Designing a minibinder against a Lactobacillus PTS IIA component

Our target is the hyaluronate-oligosaccharide-specific IIA component of a Lactobacillus PTS system: MKYDVCIIGHGNFPSGIRSAVKLIAGTCDRITCFNLNEETTHEQFEKDIDQYLKAHDNVIFFADMIGGAPYQIVAKKILLQNDKNKCVVAGVSLNLVLDIYLKNMSDQLTTQNIDEVIMHVITESKSLMKEITCRKDLEKEC

Our starting design is a 63-residue minibinder: VTDVDADAVRGLRWIYERLLRLYLASKGDPDLRRRVRRNLRRWGRRYARAARRTYGEDVEVEV

Two binder helices cover the site. The first runs from the target's Lys130 past Leu128, Glu124 and Asp99 to Leu102, Met105 and Ser106. The second lies along the target's Ile24, Ala25, Thr27 and Asp29. The structures and binding effects I describe, however plausible, are computed rather than measured. Each candidate is made from the best design so far, the reference, and compared with it. Mutations are always in the binder.

Candidate 1. We begin with L22A and L32F. Leu22, in the first helix, touches the target's Met105 and Ser106; Leu32, in the second, rests on its Thr27 and Met105. Together the mutations yield a predicted tighter binder, which becomes the reference. Ala22 now meets the target's Leu102, while Phe32 keeps leucine's partners. Perhaps the smaller residue makes room for the ring, but their effects can't be separated.

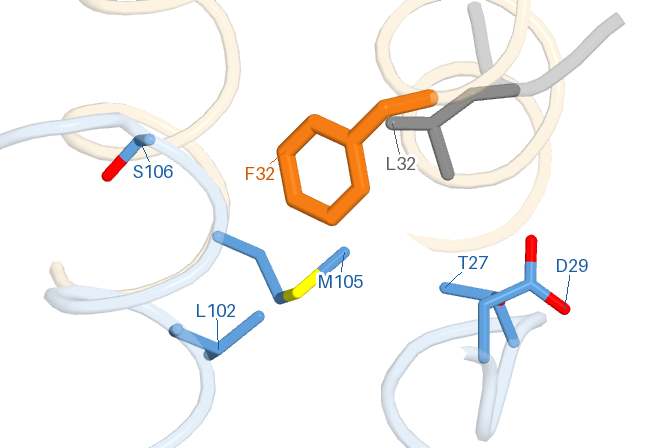
L32F by the target's Thr27 and Met105, with the old side chain gray, the new one orange and target residues blue. Here and below, any dashes link polar atoms that lie close in one sampled model; only those that persist from model to model count as bonds in the text.

Candidate 2. V36I changes a second-helix valine that just grazes the target's Ala25. If I had to sum up the prediction in a word, it'd be better, so we keep it. Ile36 also brushes the target's Thr27. Such light contacts explain little, though the extra carbon may fill a nonpolar gap.

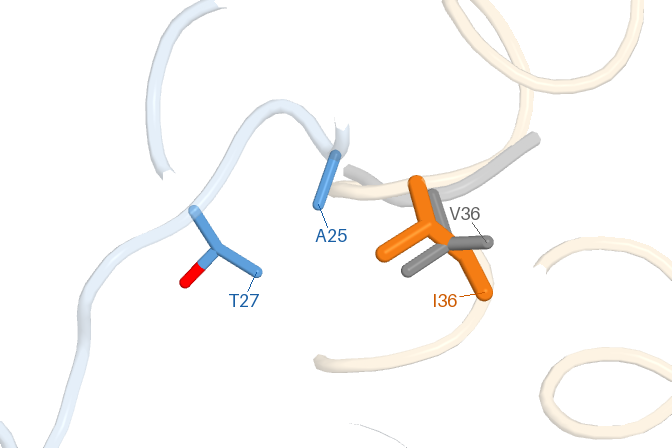
V36I with the target's Ala25 and Thr27.

Candidate 3. D7L replaces a first-helix aspartate that forms a salt bridge with the target's Lys130. This yields a binder expected to grip less firmly than the reference. Leu7 lies against the target's Lys130 and Ile132, but that packing apparently cannot repay the lost charge pair.

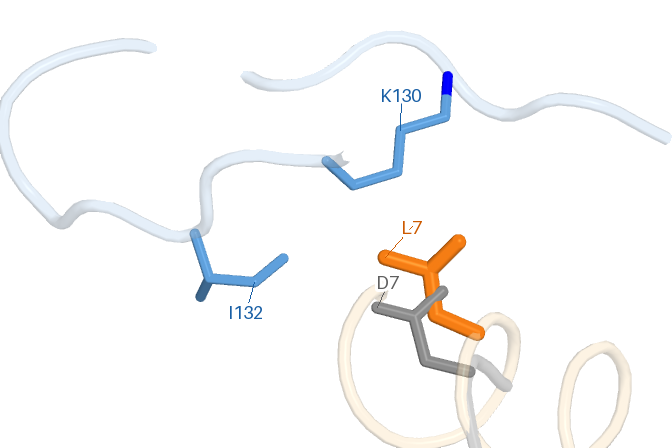
D7L with the target's Lys130 and Ile132.

Candidate 4. S26A alters the loop between the helices, where Ser26 leans on the target's Ser106. Modelling suggests unchanged binding, and the reference stays. Alanine makes the same contact, so the hydroxyl seems dispensable.

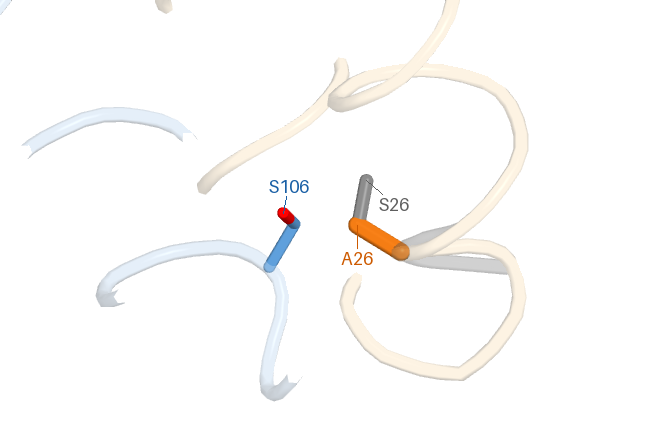
S26A with the target's Ser106.

Candidate 5. Now consider W14F. In the first helix, Trp14 lies on the target's Asn95, Asp99 and Leu128 and hydrogen-bonds to its Glu124. The predicted result is a binder equivalent to the reference, so we leave it aside. Phe14 keeps the packing without the hydrogen bond, suggesting that the ring matters more than the bond.

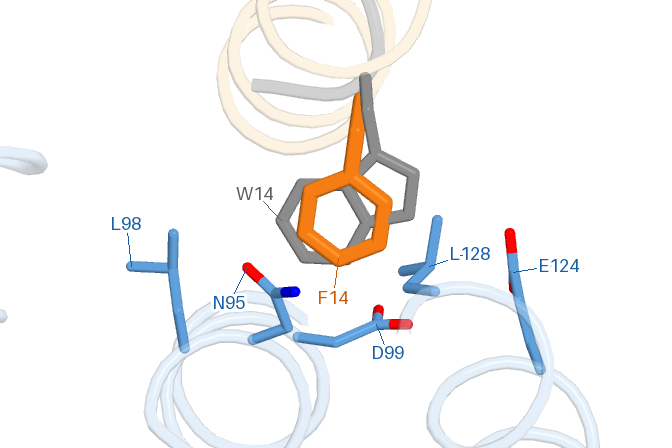
W14F among the target's Asn95, Asp99, Glu124 and Leu128.

Candidate 6. I36N puts an amide where isoleucine lightly touches the target's Ala25 and Thr27. The prediction, in short, is far worse. Asn36 finds no lasting partner, and the binder's Leu19 loses the target's Ala25. Since isoleucine improves on valine, I infer that nonpolar bulk here supports the surrounding interface.

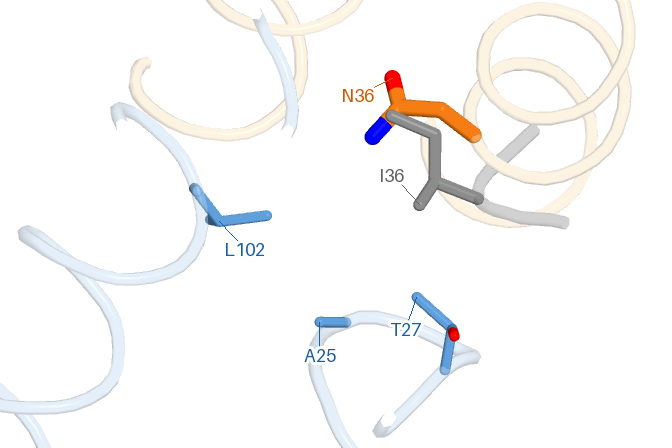
I36N near the target's Ala25, Thr27 and Leu102.

Candidate 7. W14Y again replaces the tryptophan that spans the target's Asn95, Asp99, Glu124 and Leu128. The modelled grip is about as firm as the reference's, which we retain. Tyr14 sits on the target's Asn95 and Leu128 and hydrogen-bonds to the Asn95 backbone. The three aromatic rings appear interchangeable.

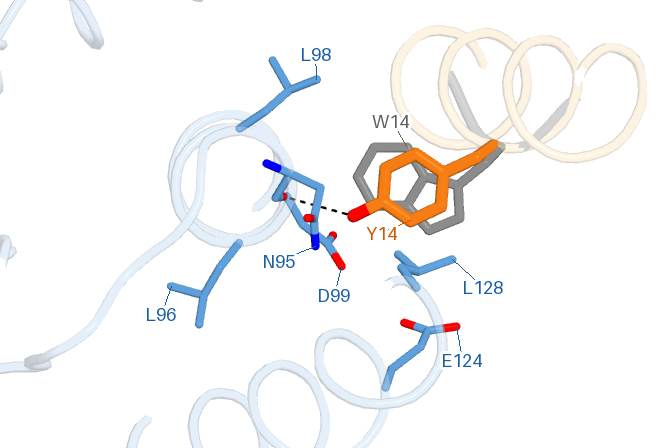
W14Y among the target's Asn95, Asp99, Glu124 and Leu128.

Candidate 8. Here we combine R10T, A25I and F32Y. The binder's Arg10 skims the target's Ser127 and Leu128, its Ala25 touches Gln108, and its Phe32 covers Thr27 and Met105. The calculation suggests much poorer binding. Thr10 makes no stable contact, Ile25 adds the target's Ser106, and Tyr32 keeps its partners. Elsewhere, the binder's Asn39 loses its hydrogen bonds to the target's Leu23 and Ile24 backbone. Added bulk may shift the binder, but no single mutation can be blamed.

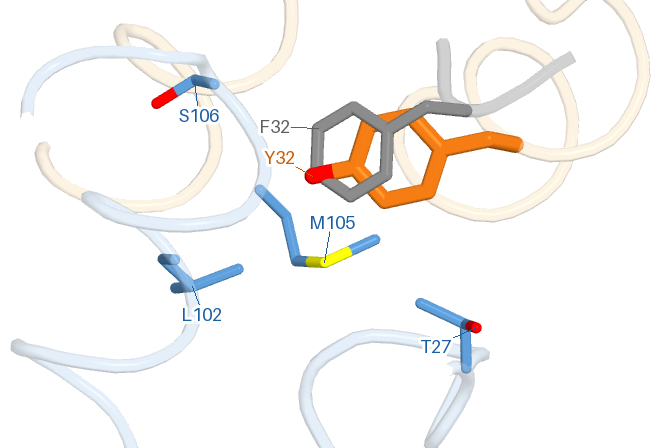
F32Y with the target's Thr27, Leu102, Met105 and Ser106.

Candidate 9. D7M returns to the aspartate paired with the target's Lys130. It yields a predicted looser binder. Met7 never settles on the target, and as with leucine, the missing negative charge is the likely cost.

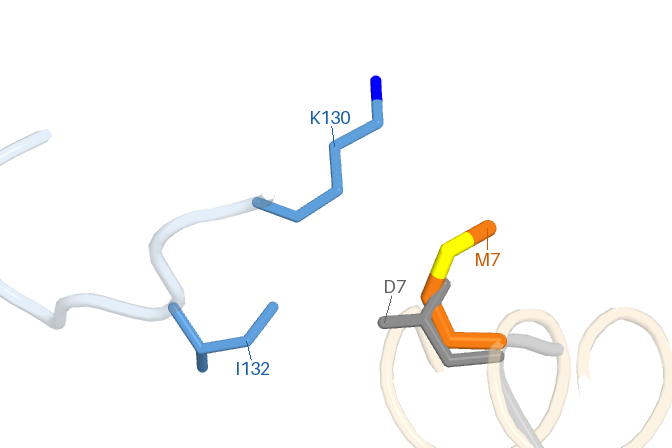
D7M with the target's Lys130 and Ile132.

Candidate 10. Take D7W, W14E and A25Y together. The binder's Asp7 pairs with the target's Lys130, its Trp14 covers the patch around Leu128, and its Ala25 meets Gln108. In a word, the forecast is worse. Trp7 and Tyr25 add packing, but Glu14 sits near the target's like-charged Glu124, which loses its salt bridge to the binder's Arg18. Repulsion and lost charge pairs could both contribute.

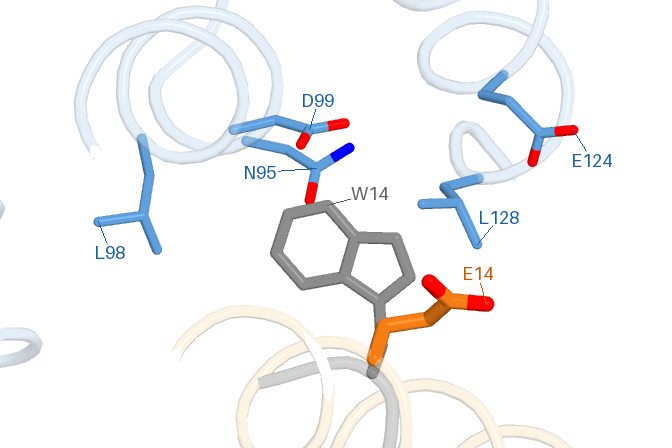
W14E among the target's Asn95, Asp99, Glu124 and Leu128.

Candidate 11. D29Q neutralizes the binder's loop aspartate, which pairs with the target's Lys2. This binder is expected to hold on about as firmly, leaving the reference in place. Gln29 hydrogen-bonds to the target's Lys2, Asp107 and Met105 backbone, plausibly making up for the salt bridge.

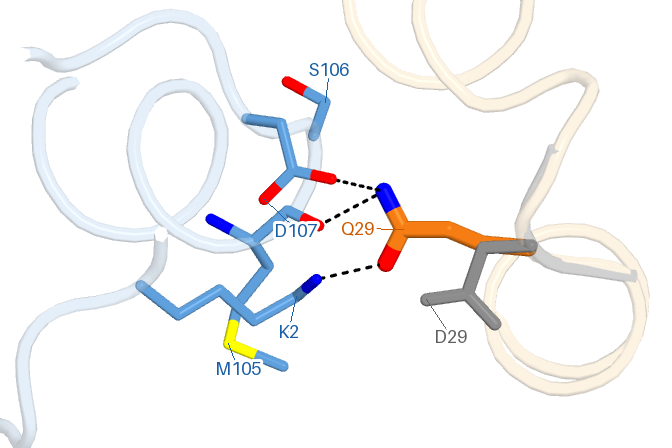
D29Q with the target's Lys2, Met105 and Asp107.

Candidate 12. Next come W14F, R18K and R35K. Trp14 occupies the target's Leu128 patch, and neighboring Arg18 bridges to the target's Asp99 and Glu124. In the second helix, Arg35 touches the target's Thr27 and pairs with its Asp29. Modelling suggests better binding, and this becomes the reference. Both lysines preserve the salt bridges, Lys18 also packs against Asp99, and Phe14 against Glu124. W14F alone is neutral, so the gain probably involves one or both lysines, perhaps together with the smaller ring.

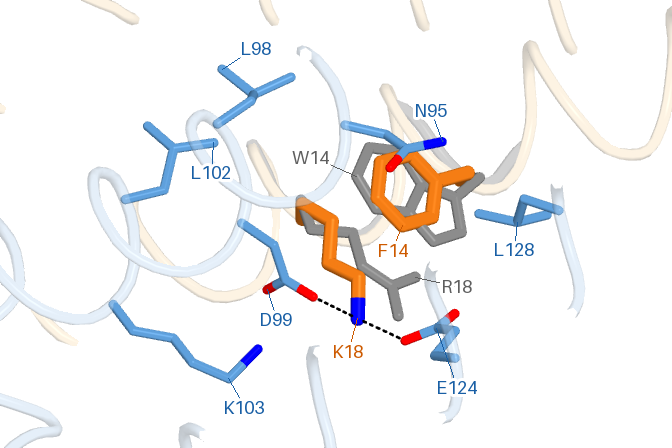
W14F and R18K near the target's Asn95, Asp99, Glu124 and Leu128.

Candidate 13. Now we pair L19D with N39W. Leu19, in the first helix, nestles against the target's Ala25 and Leu102. Asn39, in the second, hydrogen-bonds to the target's Leu23 and Ile24 backbone. The pair yields a predicted far looser binder. Its placement is too uncertain to read contacts from, though a charge on a nonpolar patch or a bulky ring against the backbone could each be disruptive.

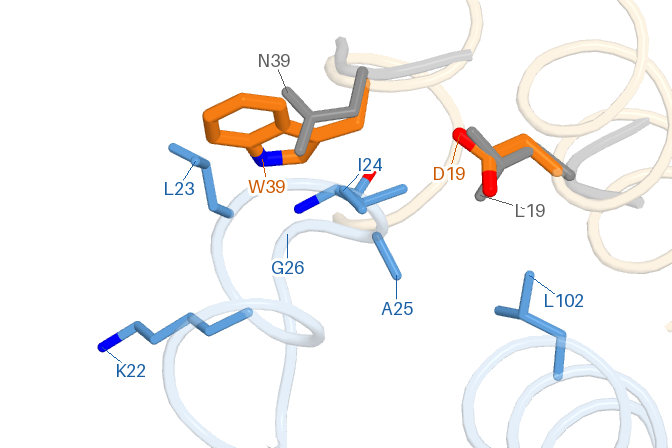
N39W and L19D near the target's Leu23, Ile24, Ala25 and Leu102.

Candidate 14. F32K swaps out the ring lying on the target's Thr27 and Met105. Summed up, the prediction is much worse. Lys32 gains a salt bridge to the target's Asp107 and a hydrogen bond to its Met105 backbone, but leaves Thr27, and the binder's Leu19 loses the target's Ala25. Polar bonds seem a poor substitute for nonpolar packing here.

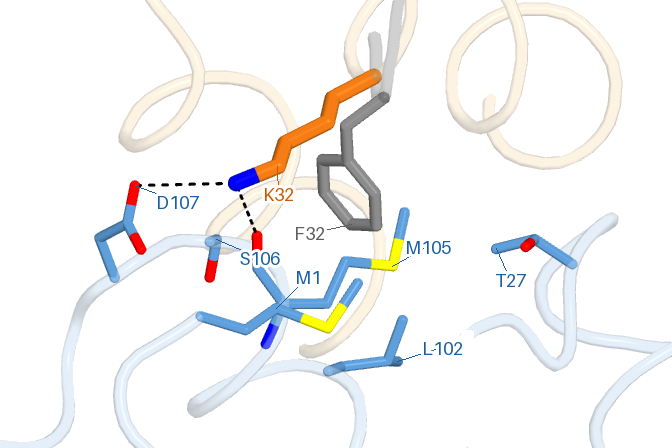
F32K with the target's Thr27, Met105 and Asp107.

Candidate 15. F14M, R21K and A22K all fall in the first helix. Phe14 covers the target's Leu128 patch, Arg21 hardly reaches its Gln108, and Ala22 rests on its Leu102. The expected grip is far less firm. No reliable placement emerges, so I can only suspect the lost ring or the long, charged lysine at the Leu102 contact.

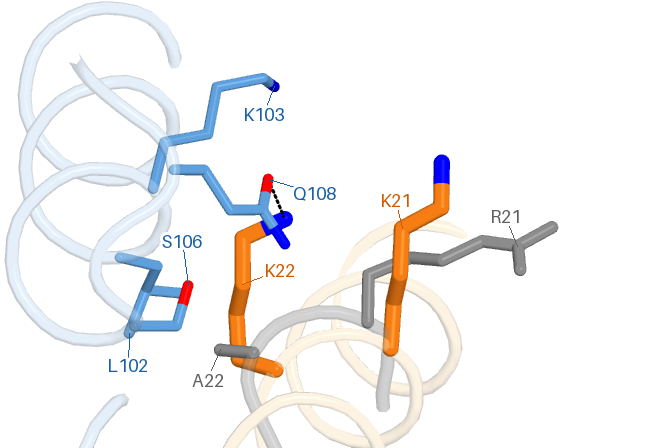
A22K and R21K near the target's Leu102, Lys103, Ser106 and Gln108.

Candidate 16. D7K and N39V change the partner of the target's Lys130 and the amide bonded to its Leu23 and Ile24 backbone. The calculation suggests far poorer binding. Lys7 still touches Lys130, now with the same charge, and Val39 keeps only packing on the target's Ala25. Both lose polar partners, and either loss may matter.

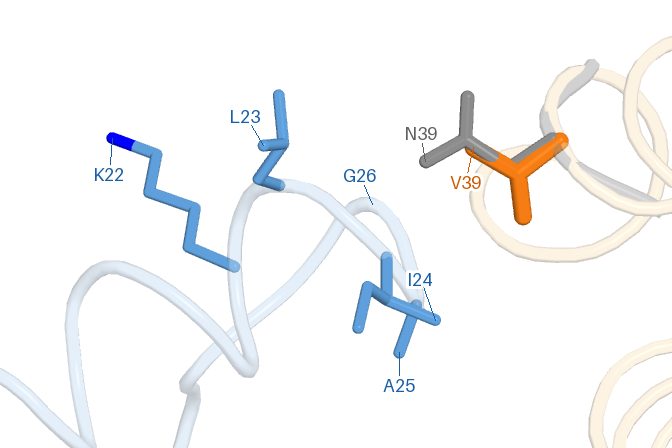
N39V with the target's Leu23, Ile24 and Ala25.

The best design overall is candidate 12, carrying W14F, R18K, L22A, L32F, R35K and V36I. It has a confidently modelled interface and is predicted to bind far better than the start. Its sequence is: VTDVDADAVRGLRFIYEKLLRAYLASKGDPDFRRKIRRNLRRWGRRYARAARRTYGEDVEVEV

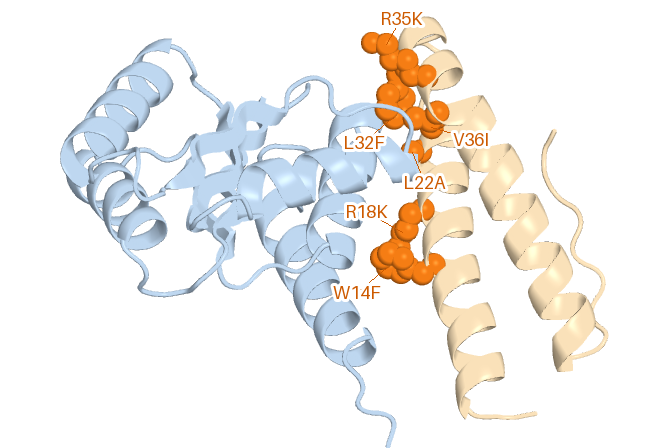
The final complex, with the target pale blue, the binder pale orange and side chains that differ from the start as orange spheres.

So what does this target want? The predictions favor an aspartate at binder position 7 for the target's Lys130, and an aromatic ring at 14 over its Asn95 and Leu128. They favor positive charges at 18, facing the target's Asp99 and Glu124, and at 35, facing its Asp29, with lysines in the best design.

Around the target's Ala25, Thr27, Leu102 and Met105, they favor nonpolar side chains: Leu19, small Ala22, Phe32 and Ile36. Beside these, the binder's Asn39 and Trp43 hydrogen-bond to the target's backbone around Ile24. The evidence for 18, 19, 22, 35 and 39 comes only from combined mutations, and 43 is untested. Binder positions 26 and 29 tolerate modest changes.

The predictions argue against removing the negative charge at 7, putting lysine at 32 or putting asparagine at 36, even where the mutation brings new contacts.